# Design review: a nanobody against a Bacillales universal stress protein

Target, universal stress protein from Bacillales: MYQKILLATDGSEHSQRAAENAVHITKTNEDAELEIVYVIDAKKAKTDVLNHWNSSDVNDIRKQQMKIARKLAEEANVTYHVNILHGEPGPTIVDYANQHDFDMVIIGSRGLNSLQEFVLGSVSHKVAKRVDCPVLIVK

Starting nanobody, numbered sequentially along the chain: QVQLQESGGGLVQAGGSLRLSCAASGNISSLYSMGWYRQAPGKEREFVAAITRTGYTNYADSVKGRFTISRDNAKNTVYLQMNSLKPEDTAVYYCASEIFDYWGQGTQVTVSS

The two are predicted to dock like this:
């Protein structure tokens, strides 16, 4: 069954539900491992993420998202690892996933557009199109 | 708590090379992705290179092909090999643990023309 599962997040919506599903699926196999990946987009983050800050609790969305996923994995006694990647989120997640032989990639979606139709965000669309393994998109 | 100590900086001629080291101590079980950042006088700190726990690397466009990041997990040390150095590489170089925002004190790299 699935043994290497990637949870990819860029700090967008639905991150908690994606993390819950990733932990649940990983837990079904005692030998499975969850890799939690956050992508820093240097072009959009500017330097305010990289500059001196007063504290992490005000401006550290990436740490908050990673804390949620880490806490869920710890509470479920799931083996997990955390990695930070740098680059444009879609292409970076695709490159990483295809180089590391994951059995499944899990990513959140963007929800509905103004016509109340389900719409994939640019990252989840690119992941679904280009990743070589099964992709679970969590609404 | 993790403590990060950079070393290997110095003065070098343009076209030369330096290797920076970042030694980690303390609660090293919290080390995941490690990175190098730099800050030139009067400029904002910028990303240089990062390496994941599993060895996947990322580089800023300005250093690709010239700089190589690596890690030795047995020694809890991350390295930055800097080749073909240019005067614009002059900066204080910082090692960081990216998830927990641990930073070293920095090491000066000066590239003369």
């Amino acid at each position: 069954m699935y043994q290497k599962i990637l949870l990819a997040t860029d700090g967008s919506e639905h991150s908690q539900r994606a993390a819950e599903n990733a932990v649940h699926i990983t837990k079904t196999n005692e030998d499975a491992e969850l890799e939690i990946v956050y992508v820093i987009d240097a072009k959009k983050a500017k330097t305010d993420v990289l500059n001196h800050w007063n504290s992490s609790d005000v401006n550290d969305i990436r740490k908050q998202q990673m804390k949620i996923a880490r806490k869920l994995a710890e509470e479920a006694n799931v083996t997990y690892h955390v990695n930070i990647l740098h680059g444009e989120p879609g292409p970076t997640i695709v490159d990483y996933a295809n180089q590391h032989d994951f059995d499944m990639v899990i990513i959140g979606s963007r929800g509905l557009n103004s016509l109340q139709e389900f719409v994939l965000g640019s990252v989840s669309h690119k992941v679904a199109k280009r990743v070589d393994c099964p992709v679970l998109i969590v609404k | 708590q993790v403590q990060l100590q950079e070393s290997g900086g110095g003065l070098v001629q343009a076209g030369g090379s330096l290797r920076l080291s970042c030694a980690a101590s303390g609660n090293i079980s919290s080390l995941y992705s490690m990175g190098w950042y730099r800050q030139a006088p009067g400029k904002e700190r910028e990303f240089v290179a990062a390496i994941t726990r599993t060895g996947y690397t990322n580089y800023a466009d300005s250093v690709k092909g010239r700089f190589t990041i690596s890690r030795d997990n047995a020694k809890n040390t991350v390295y930055l090999q800097m080749n073909s150095l240019k005067p614009e590489d002059t900066a204080v170089y910082y090692c960081a643990s990216e998830i927990f925002d641990y930073w070293g004190q920095g090491t000066q790299v000066t590239v003369s023309s």

All structures and outcomes here come from computation, and none has been measured.

## S33A and F100T

Carrying S33A and F100T, the binder is predicted to bind far more weakly than the starting design, the first incumbent. In that design, S33 in CDR1 rests against target I84 and hydrogen-bonds to its backbone, while F100 in CDR3 lies against target R70. Alanine removes a hydroxyl and threonine gives up an aromatic ring. Either loss could matter, and the mutant has no reliable pose to help separate them.

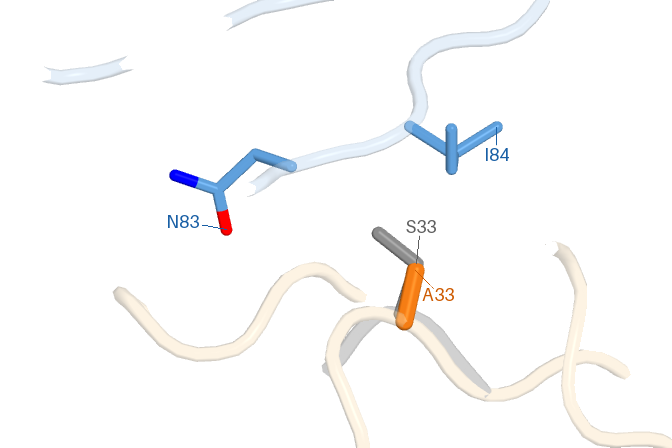
S33A beside target N83 and I84, with the old side chain in gray, the new one in orange and target residues in blue. In every panel, a dashed line is a polar contact in that particular model; the description keeps to bonds found in a majority of the models.

## S33V

Once S33V is introduced, the modelled interaction weakens sharply. No dependable pose emerges, but this time position 33 is changed alone. Valine's side chain cannot hydrogen-bond to the backbone of target I84, and its extra branch may crowd that strand.

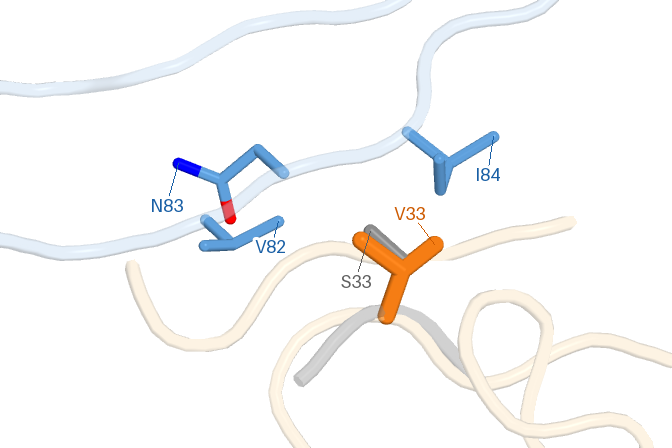
S33V laid onto the incumbent's pose, near target V82, N83 and I84.

## E98R

The E98R mutant is expected to lose much of its affinity. E98 in CDR3 touches target I84 and H86 and hydrogen-bonds to the histidine. Arginine is longer, reverses the charge and replaces an acceptor with donors, which plausibly spoils that pairing, although its own placement is uncertain.

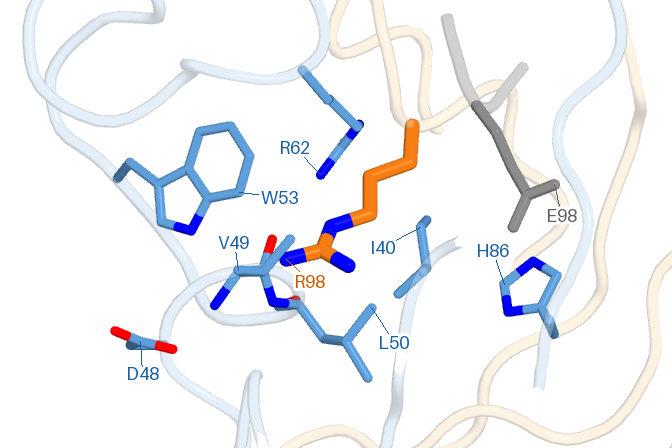
E98R laid onto the incumbent's pose, with target residues including L50, W53, R62 and H86.

## Y32F and S33V

Compared with the incumbent, the binder carrying Y32F and S33V shows a large loss of predicted affinity. Y32 in CDR1 normally leans on target V82, and phenylalanine keeps the ring without the hydroxyl. The mutant cannot be placed with confidence. Since S33V alone already causes a large loss, little can be inferred about Y32F.

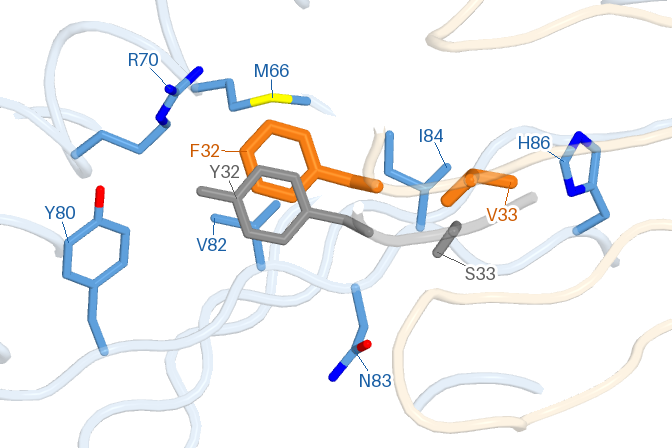
Y32F and S33V, with target residues including R70, Y80, V82 and I84.

## I99H

With I99H, computed binding is severely impaired. I99 in CDR3 sits against target V82 and I84, two hydrophobic strand residues. A polar imidazole is probably a poor partner for them, though there is no trustworthy mutant pose to confirm it.

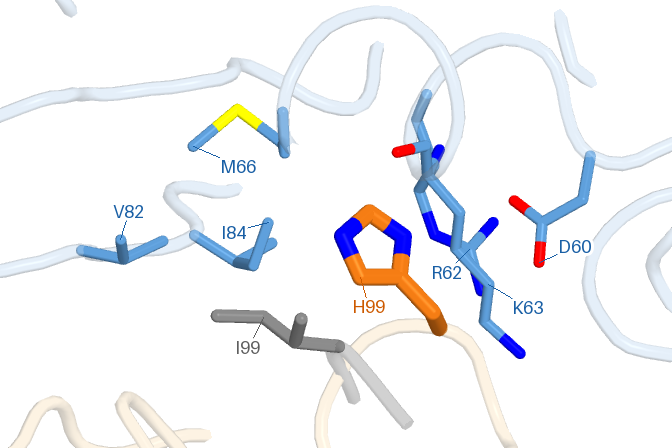
I99H laid onto the incumbent's pose, near target K63, M66, V82 and I84.

## R53S

Once R53S is introduced, the predicted interaction strengthens. R53 in CDR2 hydrogen-bonds to target H81 and, through its own backbone, to target N83. Serine keeps both links and adds a bond to N83.

CDR1 also adjusts: Y32 gains a hydrogen bond to target Y80, and the S33 backbone bonds to target N83 and the backbone of V82. Packing is lost between S33 and target I84, and between E98 and target H86. The shorter side chain may let both loops settle along the target strand. This mutant becomes the incumbent.

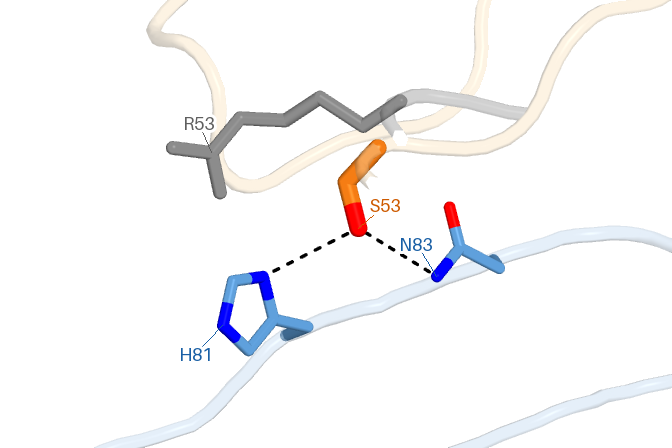
R53S beside target H81 and N83.

## S33D

The S33D mutant is predicted to lose a great deal of affinity. In the incumbent, S33 is hydrogen-bonded along target V82, N83 and I84. No convincing pose results, but aspartate would probably force a larger, charged group close to backbone carbonyls. Polarity alone does not seem to suffice here.

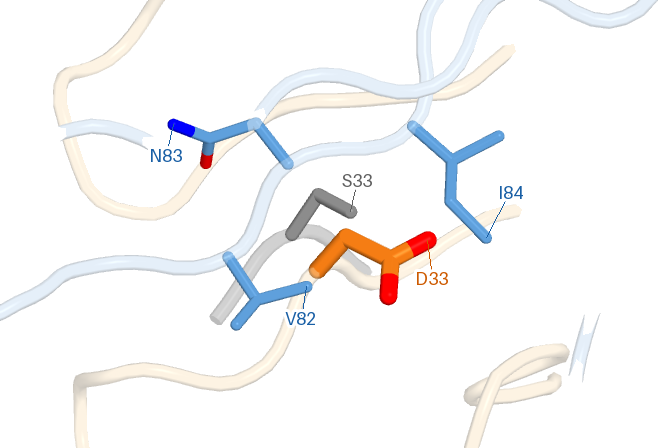
S33D beside target V82, N83 and I84.

## T52I and T54I

Relative to the incumbent, the binder carrying T52I and T54I shows a steep drop in computed affinity. In CDR2, T52 contacts target N83 and T54 hydrogen-bonds to target Y96. Isoleucine removes a hydroxyl and adds bulk at each site. Crowding or the lost bond could be responsible, but the paired changes and uncertain pose leave this open.

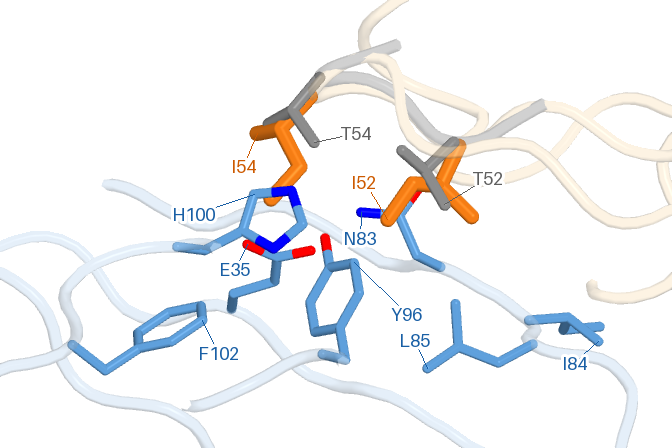
T52I and T54I laid onto the incumbent's pose, near target N83, L85, Y96 and H100.

## S53T and N58Q

Carrying S53T and N58Q in CDR2, the binder is greatly improved in predicted binding. T53 retains the hydrogen bonds to target N83 and, with an added methyl, packs against target H81 and N83, although the bond to H81 disappears. Q58 preserves asparagine's packing on target H86 and its bond to that backbone, while the longer chain also reaches target L85. Nearby, T54 gains packing and a hydrogen bond with target H100.

Both changes appear to add contact surface while keeping useful polar groups, and neither can be credited alone. Both pass into the new incumbent.

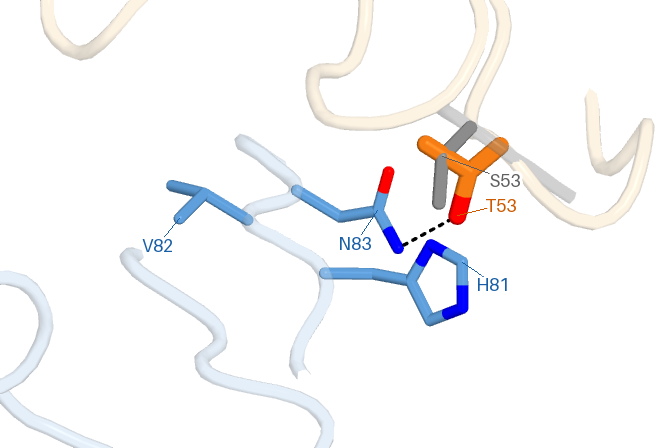
S53T beside target H81, V82 and N83.

## Y56G and F100Y

Once Y56G and F100Y are introduced, the modelled interaction becomes far weaker. The ring of Y56 in CDR2 covers target L85, Y96 and H100, whereas F100 has no consistent partner in this incumbent. Losing the Y56 side chain is the likelier cause, but the mutant's pose is unresolved and F100Y may contribute.

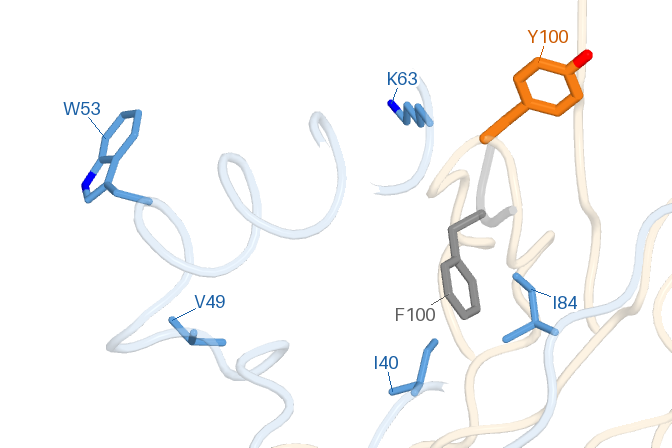
F100Y, with target I40, V49, W53, K63 and I84.

## L31R and I99F

The mutant with L31R and I99F is expected to gain affinity. In CDR1, R31 keeps leucine's main-chain bond to the backbone of target V82, and additionally lies against target Y80 and hydrogen-bonds to its backbone. In CDR3, I99 touches target M66 and V82, while F99 keeps V82 and exchanges M66 for target Y38, K67 and R70.

The phenyl ring plausibly suits a surface of hydrophobic residues and the aliphatic stems of lysine and arginine. Either change could supply the gain, and the pair is carried forward as the incumbent.

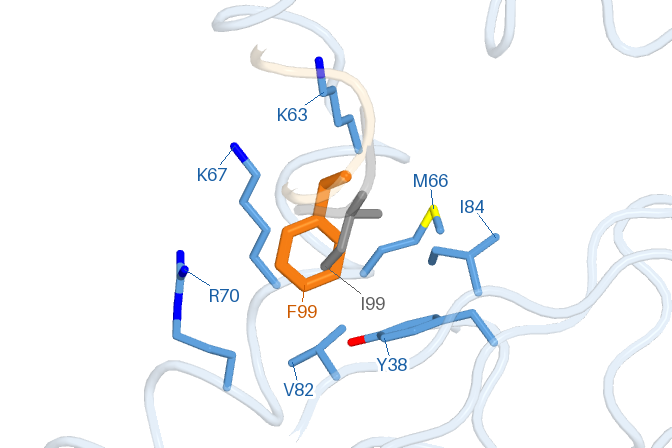
I99F among target residues including Y38, M66, K67, R70 and V82.

## S30R and Y56G

Compared with the incumbent, the binder carrying S30R and Y56G shows a loss of predicted affinity. Position 30 in CDR1 only grazes target H81, as either serine or arginine. Y56 contacts target L85, Y96, Q99 and H100 and hydrogen-bonds to D95, but glycine merely brushes H100. Binder T54 also loses its hold on that histidine. The missing tyrosine is again the likely cause, though it is not tested alone.

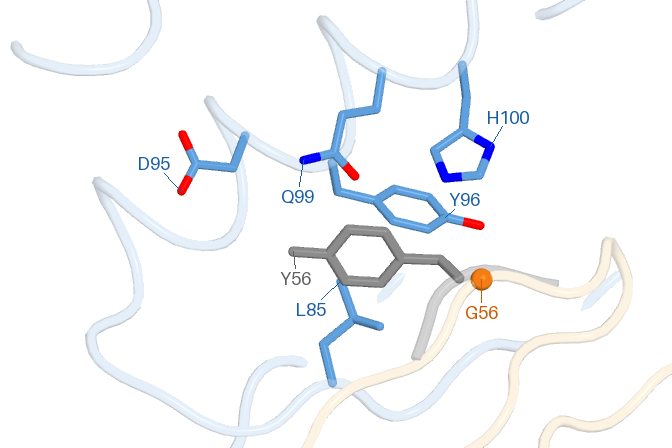
Y56G, with target L85, D95, Y96, Q99 and H100.

## F99W

With F99W, the binder is impaired in computed binding. Tryptophan still touches target Y38, but leaves target K67, R70 and V82 for K63 and I84. New contacts elsewhere do not compensate: an S30 backbone bond to target H81, E44 against target N51, and an E98 salt bridge with target R70. The indole may be too large to sit where the phenyl ring does.

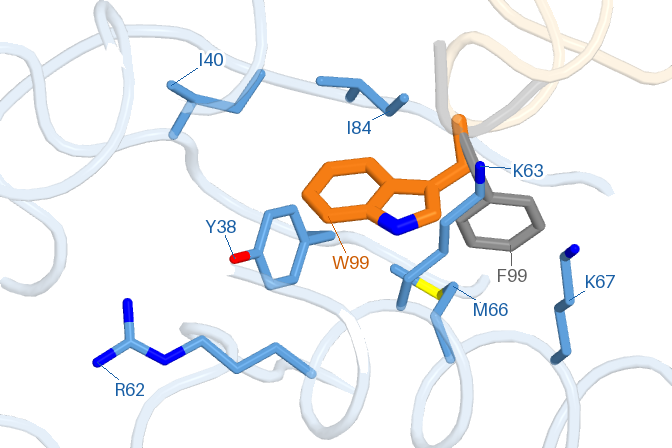
F99W among target residues including Y38, K63, K67 and I84.

## S33L and F99Y

Once S33L and F99Y are introduced, the predicted interaction weakens drastically. Leucine puts hydrophobic bulk where serine fits closely along target V82 to I84, and tyrosine adds a hydroxyl to the ring lying against target Y38, K67, R70 and V82. No reliable pose is found. The earlier changes at position 33 cast suspicion on leucine, leaving the effect of F99Y unknown.

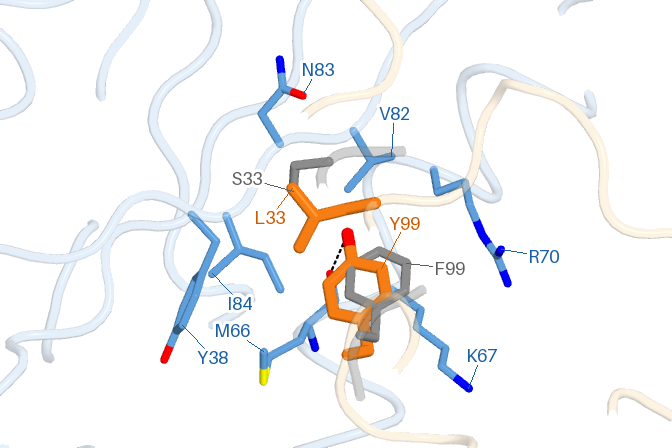
S33L and F99Y, with target residues including Y38, R70, V82, N83 and I84.

## R31W and Y32I

The mutant with R31W and Y32I is predicted to suffer a large loss of affinity. R31 engages target Y80 and V82, but tryptophan finds no lasting contact. Y32 hydrogen-bonds to target R70 and rests on target V82, which isoleucine scarcely reaches.

S33 also loses its backbone pairing with target V82, and T53 its packing on target H81, suggesting that CDR1 peels away from the strand. Gains between E44 and target N51, and between E98 and target R70, do not offset this.

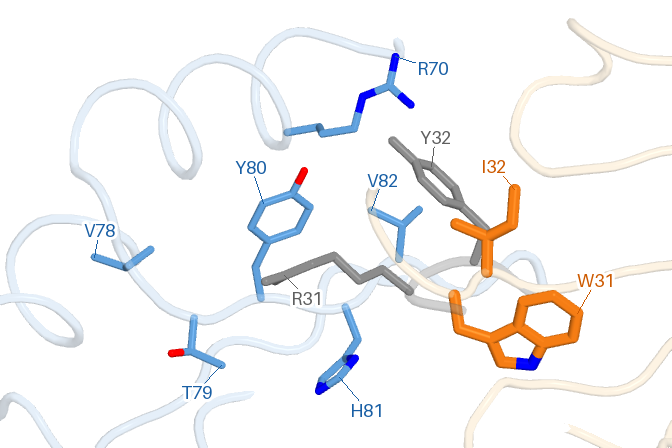
R31W and Y32I, with target residues including R70, Y80, H81 and V82.

## S33L and F100E

Against the incumbent, the binder carrying S33L and F100E shows much lower modelled affinity. F100 now nestles against target I40, V49, L50 and I84, a hydrophobic patch unlikely to welcome a carboxylate. Leucine again removes the S33 hydroxyl beside target I84. Either change could explain the loss, and the mutant's placement is too uncertain to say more.

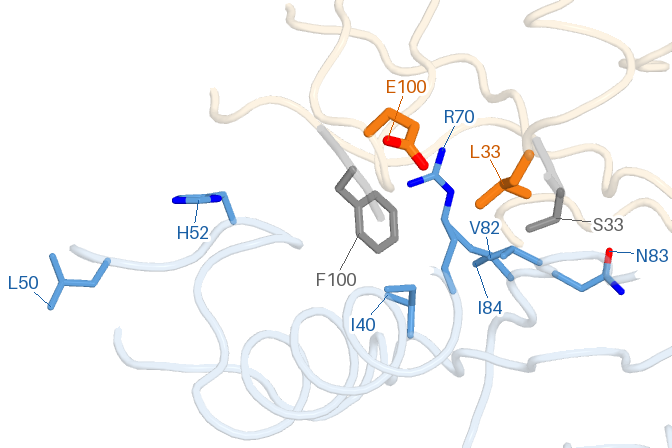
S33L and F100E, with target residues including I40, L50, V82 and I84.

## F99H and F100P

Carrying F99H and F100P, the binder is predicted to bind less well than the incumbent. Of F99's contacts, histidine keeps only a glancing touch on target R70. Proline meets target K63 instead of the hydrophobic patch that F100 covers. S30 gains a backbone bond to target H81, but the lost aromatic packing probably outweighs it.

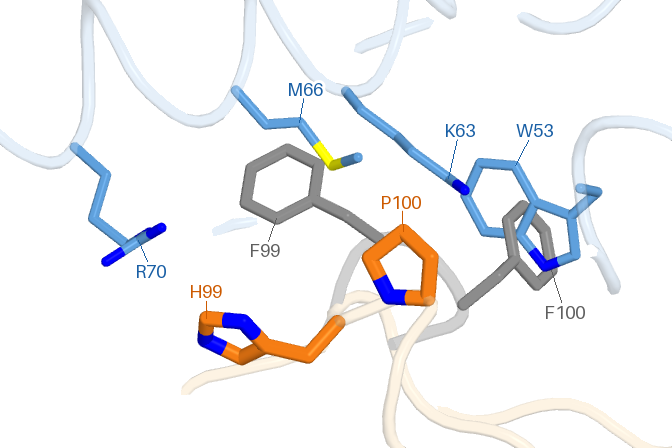
F99H and F100P, with the incumbent laid onto the new pose, near target W53, K63, M66 and R70.

## L31R, R53T, N58Q and I99F together

The best design carries these four changes from the start, reaching T53 by way of serine. Its predicted binding is far stronger than the starting design's, and its interface is modelled with confidence.

Final sequence: QVQLQESGGGLVQAGGSLRLSCAASGNISSRYSMGWYRQAPGKEREFVAAITTTGYTQYADSVKGRFTISRDNAKNTVYLQMNSLKPEDTAVYYCASEFFDYWGQGTQVTVSS

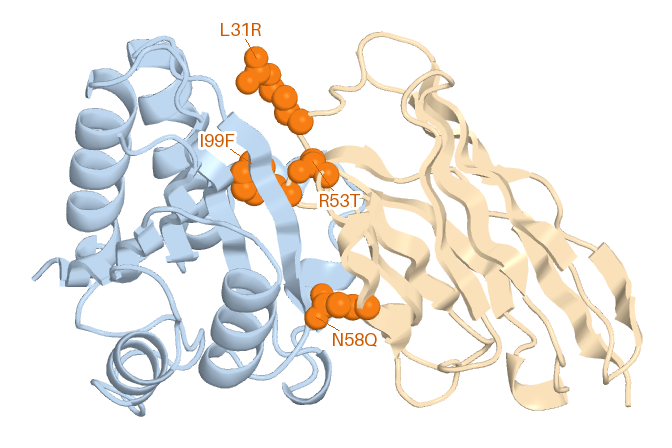
The final complex, with the target in pale blue, the binder in pale orange and the side chains that differ from the start as orange spheres.

## What this target wants from a binder

The predictions favor a binder that follows the target strand from Y80 to H86 and hydrogen-bonds to its backbone. In CDR1, that means R31 against target Y80, aromatic Y32 on target V82, and the small, hydroxyl-bearing S33. Valine and aspartate at 33 are each very costly, and alanine and leucine appear only in pairs that fare similarly.

In CDR2, the models prefer a short polar side chain to arginine at 53, beside target H81 and N83. T53 combined with Q58 does best. T52, T54 and Y56 are worth retaining, the last two engaging the target helix from D95 to H100, although the evidence comes from paired changes.

In CDR3, they favor phenylalanine at 99, between target Y38, K67, R70 and V82, and at 100, on target I40, V49, L50 and I84. D101 forms salt bridges with target K63 and K67, while framework Y37, E44, F47 and W103 together cover target T47, L50 and H86. These supporting positions are untested.

The predictions argue against bulk or charge at binder position 33, glycine at 56, arginine at 98, histidine or tryptophan at 99, and the combination of W31 and I32.